# Side-chain changes in a minibinder against a TusA family sulfurtransferase

The target was a sulfurtransferase of the TusA family.

Target sequence: MEKINCLGEICPIPIIHLQKQIHKIQNGEVIMIITDHSCTLSSIKDFCKKHTFSYQSEEVITGVWEIEVYKTL

Starting binder sequence: SNSPEEEAIVQKLVNRFSAELTVIVLEAGDTKKSRKKVAKKAAKIAKEMQKVVKKYSPKLKAVKLLRKLLKAAKDFIKDLQ

In silico complex, binder last:
Amino acid sequence: MEKINCLGEICPIPIIHLQKQIHKIQNGEVIMIITDHSCTLSSIKDFCKKHTFSYQSEEVITGVWEIEVYKTL
Amino acid sequence: SNSPEEEAIVQKLVNRFSAELTVIVLEAGDTKKSRKKVAKKAAKIAKEMQKVVKKYSPKLKAVKLLRKLLKAAKDFIKDLQ
């Protein structure tokens, strides 16, 4: 599982990083985004809807999310 | 300058540019036509960001944030080509 540390990055910077990984996700890789911006979580939801990907999010501490993005089976 | 008023002004601009770019980035599709259209929109916003970066002190926290956003926008445009 590849992790992308996006702490301190404002939208849409984490989505730009994630878009570079589309081919990996399509090939069955899981990409994790680590963010402290709630707009990134909202944007990942939209990104997943557009590409028919799935996500799993966890607020691991207050204000910090770990978001796994993967191909919908 | 470390003016709280200038920080607030530039932060509002950063929030607007961030919101506009988010929509543009999420519009990007797989087609050449889609990528070209999105690149034009992103380039227009990058130009506006550059003007704000030039206008305000580089010591402002909001200007430092804007420079990061501008760099990411330029990288995004390059990758669409």

None of these binders was made or assayed, and all structures and outcomes were computed rather than measured.

## Step 1: Leu69 to Gly

The starting design was the first template, meaning the best design so far, on which each change was made. Its Leu69, in helix 3, rested against the target's Ile10 and Ile13 and was changed to Gly. Judged against the template, the variant's predicted hold on the target was far looser.

Gly69 hardly reached either isoleucine. The binder also lost the contacts of Ser18, Val25 and Asp75 with target Cys11, Pro12 and Lys20, respectively, although its Leu26 gained packing against target Ile15. Removing the leucine probably left a hydrophobic gap and let the binder shift. Leu69 was retained.

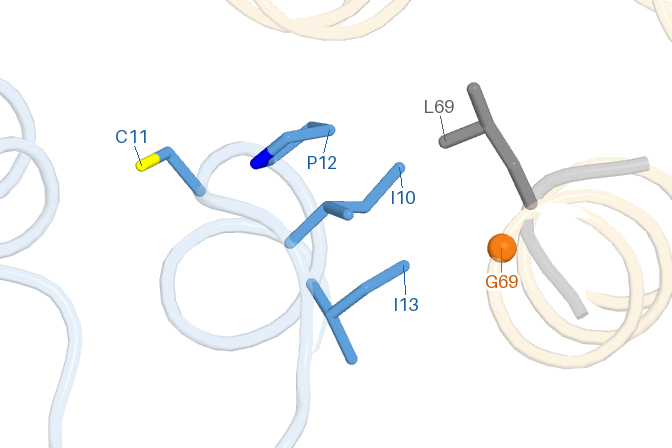
Leu69 to Gly, with the old side chain in gray, the new residue in orange, and target Ile10, Cys11, Pro12 and Ile13 in blue. These views use one predicted model apiece and draw its polar contacts as dashes; the text counts only contacts that most of the models share.

## Step 2: Ser18 to Tyr

Ser18, in binder helix 1, formed a hydrogen bond to the backbone of target Cys11. Changing it to Tyr made the design a much poorer predicted binder than the template.

The variant could not be placed reliably on the target, so its contacts were unknown. A serine bonded to a partner's backbone sits close to it, and there may have been no room for a ring. The change was discarded.

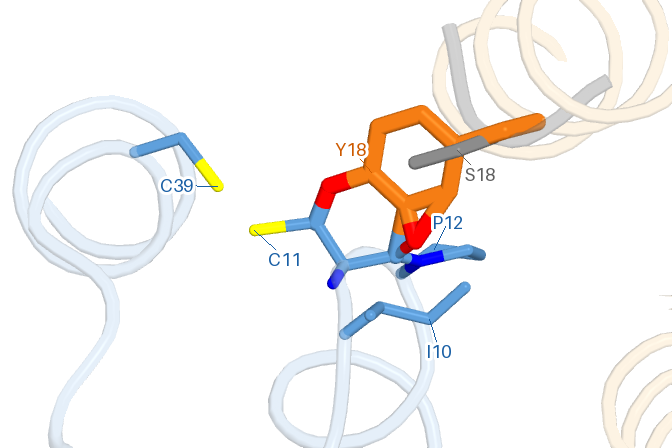
Ser18 to Tyr, shown with target Ile10, Cys11, Pro12 and Cys39.

## Step 3: Val25 to His and Glu27 to Gln

Both changes lay in binder helix 1. Val25, which became His, nestled against target Pro12, Ile15 and Ile16, and its backbone hydrogen-bonded to target Gln19. Glu27, which became Gln, bonded through its backbone to target Lys50. The double mutant was expected to bind far less avidly than the template.

No dependable model of the complex emerged. A larger, polar histidine on a hydrophobic patch seemed the likelier cause, since glutamine can make the same backbone bond as glutamate, but the changes were not tried separately. Neither was kept.

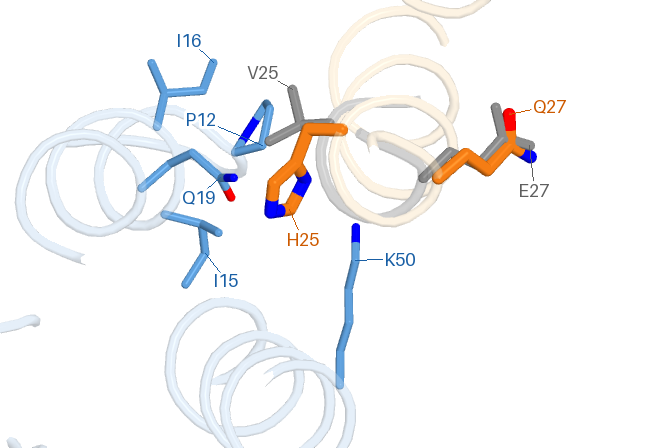
Val25 to His and Glu27 to Gln, shown with target Pro12, Ile15, Ile16, Gln19 and Lys50.

## Step 4: Asp75 to Ala

Asp75, in binder helix 3, formed a salt bridge with target Lys20 and was changed to Ala. The computed outcome for engagement of the target was essentially no change.

Ala75 made no lasting contact. The bridge had apparently contributed little, as is common when charged groups can interact with water instead. The template stayed as it was.

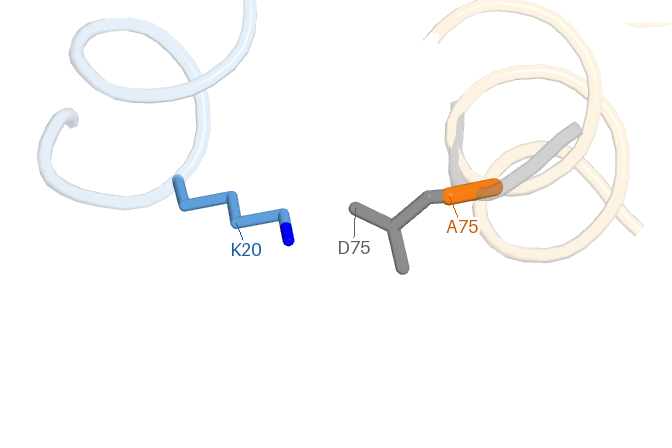
Asp75 to Ala, shown with target Lys20.

## Step 5: Phe76 to Tyr

Phe76, in binder helix 3, lay against target Ile16, and changing it to Tyr added a hydroxyl to the ring. Predicted engagement of the target intensified.

Tyr76 still lay against Ile16, while the salt bridge from binder Asp75 to target Lys20 disappeared. These contacts did not explain the gain, though the hydroxyl may have suited the polar surroundings of target Gln19. The variant became the template.

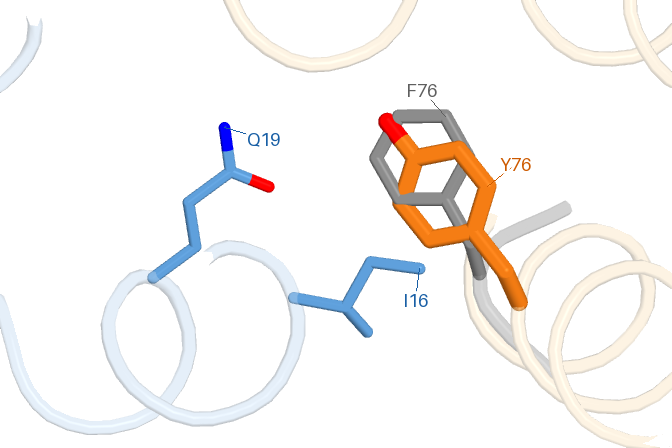
Phe76 to Tyr, shown with target Ile16 and Gln19.

## Step 6: Val23 to Pro and Gly29 to Glu

Val23, in binder helix 1, had no consistent contact with the target and became Pro. Gly29, in the following loop, only grazed target Lys50 and became Glu. After these changes, the binder was predicted to hold on more tightly than the template did.

Glu29 formed a salt bridge with Lys50, and Pro23 stayed out of the interface. Binder Tyr76 gained a hydrogen bond to target Gln19, while binder Ala28 lost its backbone bond to Lys50. The new charge pair was a plausible cause, but proline might also have helped by reshaping the helix. Both changes were carried forward.

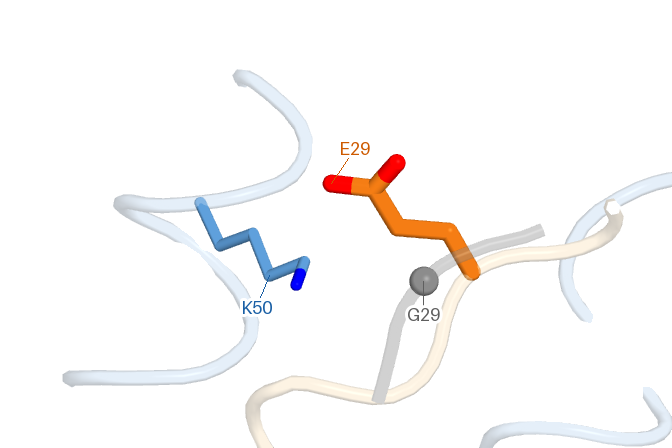
Gly29 to Glu, shown with target Lys50.

## Step 7: Ser18 to Trp

Binder Ser18, still hydrogen-bonded to the backbone of target Cys11, was changed to Trp. Compared with the template, this variant had a far looser predicted hold.

As with tyrosine, no trustworthy binding arrangement was found. Together the results suggested a tight site where a bulky ring both crowded the target's loop and removed the serine's bond. Ser18 was retained.

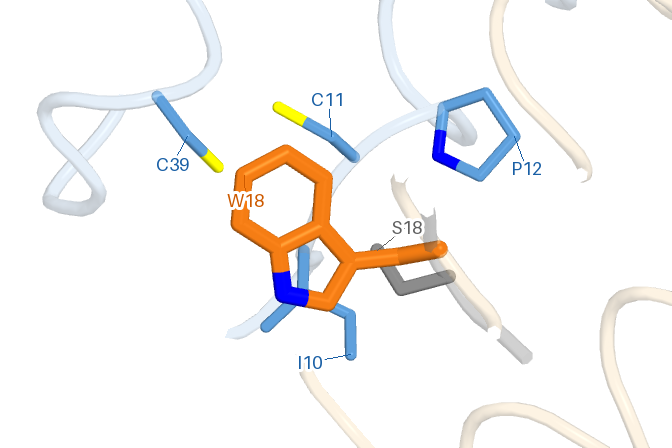
Ser18 to Trp, shown with target Ile10, Cys11, Pro12 and Cys39.

## Step 8: Ala43 to Glu

Ala43, in binder helix 2, made no regular contact with the target. Changing it to Glu gave a binder predicted to be about equivalent to the template.

Glu43 found no partner on the target either, and was presumably too distant for its charge to matter. The change was not adopted.

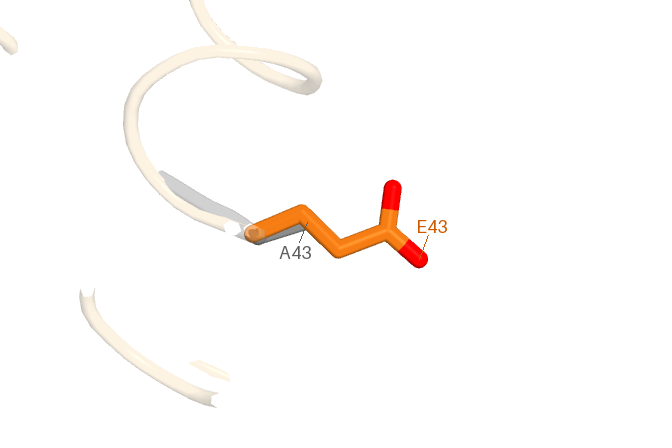
Ala43 to Glu, with no target residue near enough to be drawn.

## Step 9: Leu26 to Asp

Leu26, in binder helix 1, leaned on target Asp46 and Phe47 and was changed to Asp. The mutant was expected to bind less avidly than the template.

Asp26 touched and hydrogen-bonded to target Ser43, and its backbone bonded to target Lys50, but its negative charge lay close to that of Asp46. Binder Ala28 replaced Glu27 in another backbone bond to Lys50, and binder Thr22 came away from target Pro12. Repulsion and lost hydrophobic packing probably outweighed the new bonds. Leu26 stayed.

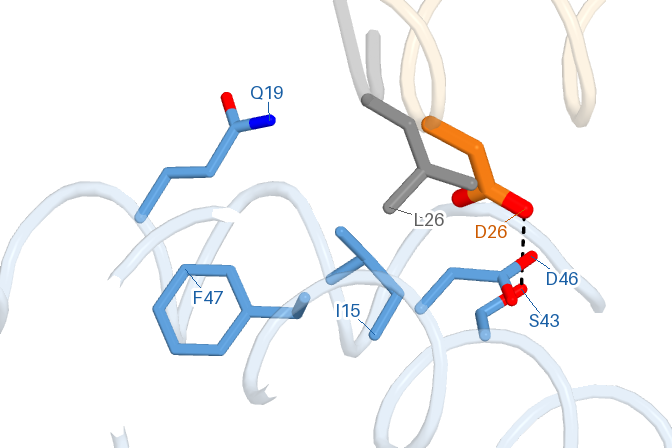
Leu26 to Asp, shown with target Ile15, Gln19, Ser43, Asp46 and Phe47.

## Step 10: Ala28 to Leu

Ala28, in the binder loop after helix 1, only brushed target Gln19 and Lys50 and was changed to Leu. The predicted outcome for engagement was an improvement.

Leu28 packed against Gln19, while a salt bridge between binder Asp79 and target Lys20 was lost. The longer side chain probably covered surface that alanine could not reach, since even a polar glutamine offers methylene groups for packing. This variant became the template.

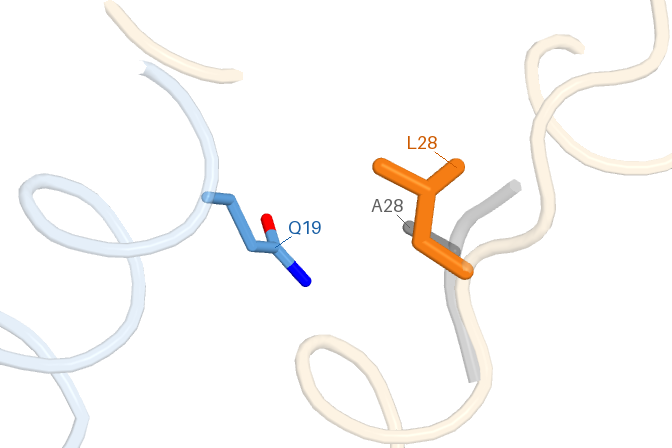
Ala28 to Leu, shown with target Gln19.

## Step 11: Leu28 to Pro and Val52 to Ser

Binder Leu28, resting on target Gln19, became Pro, and Val52, outside the interface in binder helix 2, became Ser. Modelled engagement of the target waned.

Pro28 merely skimmed target Lys50, and Ser52 made no stable contact. Binder Val25 and Tyr76 lost their hydrogen bonds to Gln19, and binder Leu65 left target Ile10. New links formed from the binder's Val25 backbone and Asp75 to target Lys50 and Lys20, respectively. Proline may have removed useful packing and bent the loop, or serine may have weakened the binder's own fold. Both changes were dropped.

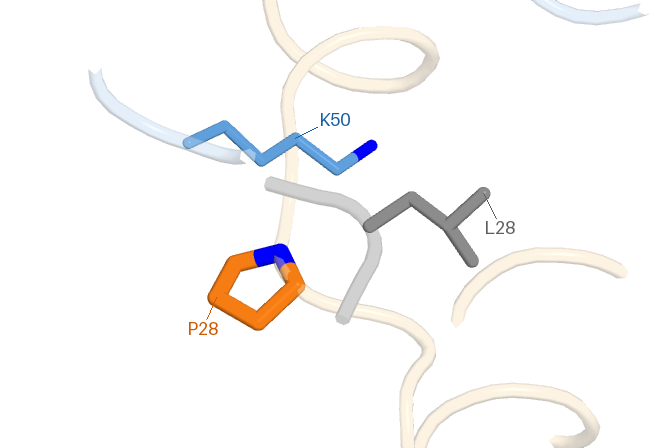
Leu28 to Pro, shown with target Lys50 and the old binder superimposed on the new pose.

## Step 12: Leu69 to Tyr and Ala72 to Met

In binder helix 3, Leu69 touched target Ile10 and Ile13, and Ala72 also met Ile13. Changing them to Tyr and Met, respectively, made a far poorer predicted binder than the template.

Both new residues kept those contacts. Tyr69 also packed against target Glu9 and hydrogen-bonded to it and to the backbone of target Gly8 and Ile10. Binder Lys68 formed a salt bridge with Glu9, and binder Ser18 and Leu26 gained packing. However, binder Thr22 and Val25 separated from target Pro12, and binder Leu65 from Ile10. The added bulk probably pushed the binder out of its close fit, at a cost the new contacts could not repay. Neither change was kept.

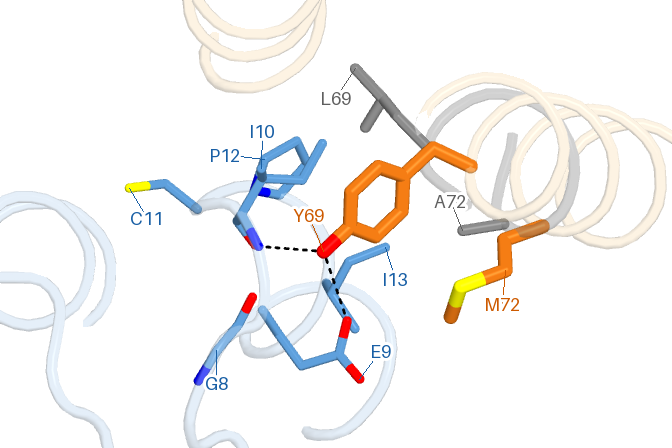
Leu69 to Tyr and Ala72 to Met, shown with target residues Gly8 through Ile13.

## Step 13: Glu27 to Arg and Tyr76 to Leu

Binder Glu27, by now only in glancing contact with target Lys50, became Arg. Binder Tyr76, which lay on target Ile16 and hydrogen-bonded to target Gln19, became Leu. The mutant was expected to bind less avidly than the template.

Arg27 bonded through its backbone to Lys50, and Leu76 still met Ile16 but made no bond to Gln19. Binder Leu26 and Asp79 gained contacts with target Ser43 and Lys20, respectively. Either losing the tyrosine or placing a positive charge near Lys50 could have been responsible. The template was unchanged.

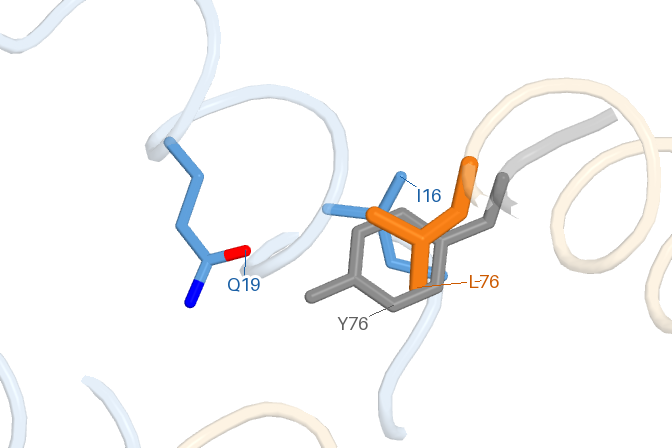
Tyr76 to Leu in the double mutant, shown with target Ile16 and Gln19.

## Step 14: Tyr76 to Leu

Binder Tyr76, the partner of target Ile16 and Gln19, was now changed to Leu alone. The computed outcome for engagement was a loss.

Leu76 again kept the Ile16 contact without the Gln19 bond, while binder Leu26 and Glu29 gained packing against target Ser43 and Lys50, respectively. This change was therefore enough to cause a loss without Arg27. Since tyrosine had also outperformed phenylalanine, its hydroxyl probably mattered. Tyr76 was retained.

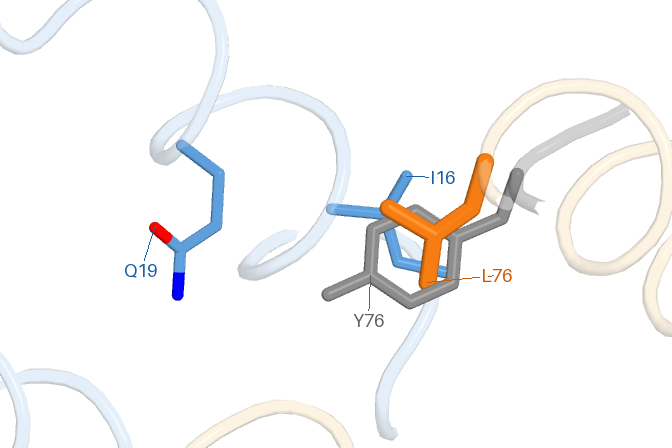
Tyr76 to Leu alone, shown with target Ile16 and Gln19.

## Step 15: Val14 to Ile and Leu26 to Phe

In binder helix 1, Val14 scarcely reached target Ile10 and became Ile, while Leu26 rested on target Asp46 and Phe47 and became Phe. Predicted engagement of the target weakened.

Ile14 remained at the margin. Phe26 spread across target Ile15, Ser43, Asp46 and Phe47, and its backbone and that of binder Leu28 bonded to target Lys50. Binder Asp79 paired with target Lys20, but binder Thr22 lost target Pro12. The ring may have wedged helix 1 away from that proline, although an effect of Ile14 could not be excluded. Both changes were discarded.

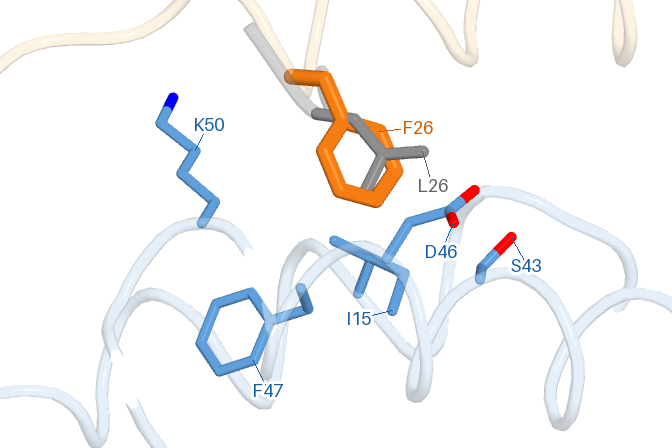
Leu26 to Phe, shown with target Ile15, Ser43, Asp46, Phe47 and Lys50.

## Step 16: Val25 to Leu and Glu29 to Lys

Binder Val25, seated on target Pro12, Ile15 and Ile16 with a backbone bond to target Gln19, became Leu. Binder Glu29, the salt-bridge partner of target Lys50, became Lys. After these changes, the binder was predicted to hold on far more loosely than the template did.

Leu25 kept the valine's contacts, but Lys29 had no lasting partner. Binder Leu26 gained a backbone bond to Lys50, and binder Thr22 again lost Pro12. The charge reversal probably turned attraction into repulsion, and the larger leucine may have displaced the helix, but their shares could not be separated. Neither was kept.

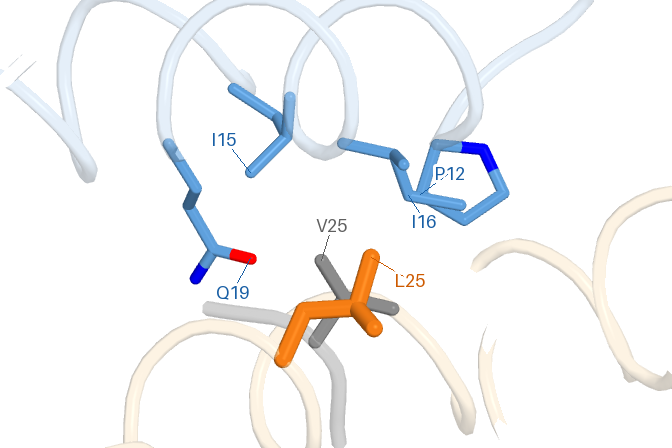
Val25 to Leu, shown with target Pro12, Ile15, Ile16 and Gln19.

## The resulting design

The best design was the template established in step 10, which carried Val23 to Pro, Ala28 to Leu, Gly29 to Glu and Phe76 to Tyr. It was predicted to bind far better than the starting design, and its interface was modelled with confidence.

Final binder sequence: SNSPEEEAIVQKLVNRFSAELTPIVLELEDTKKSRKKVAKKAAKIAKEMQKVVKKYSPKLKAVKLLRKLLKAAKDYIKDLQ

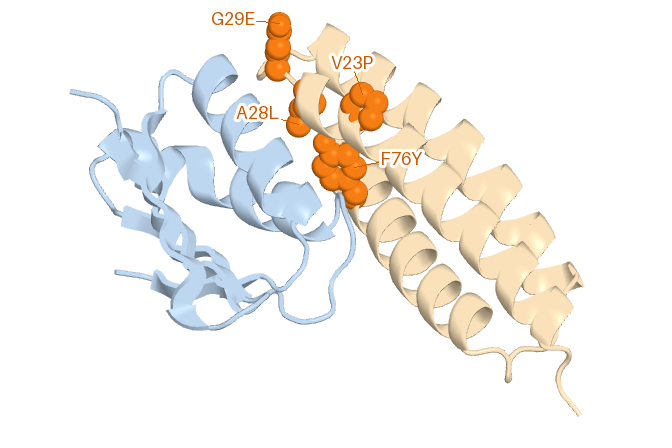
The whole final complex, with the target in pale blue, the binder in pale orange and the side chains that differ from the start as orange spheres.

## What this target wants from a binder

The predictions favored a closely fitted hydrophobic center. Binder Leu21, Thr22 and Val25 covered target Pro12, with Val25 also reaching target Ile15 and Ile16, while binder Leu65, Leu69 and Ala72 covered target Ile10 and Ile13. Beside this center, they favored a small hydrogen-bonding serine at binder position 18, against the backbone of target Cys11, and a medium-sized nonpolar leucine at 26, against target Asp46 and Phe47.

At the rim, they favored leucine at binder position 28 to pack against target Gln19, and tyrosine at 76 to cover target Ile16 while bonding to Gln19. A glutamate at 29, facing target Lys50, also appeared favorable, although it arrived with binder Pro23 and was never varied alone. Binder positions 43 and 75 tolerated the changes tried.

The predictions argued against large rings at binder position 18, a negative charge at 26, glycine at 69 and leucine at 76. Paired changes cast doubt on larger residues at 25, 26, 69 and 72, proline at 28 and a positive charge at 29. Several poorer variants gained contacts while losing packing on target Pro12, which suggested that preserving this central fit was worth more than adding interactions around it.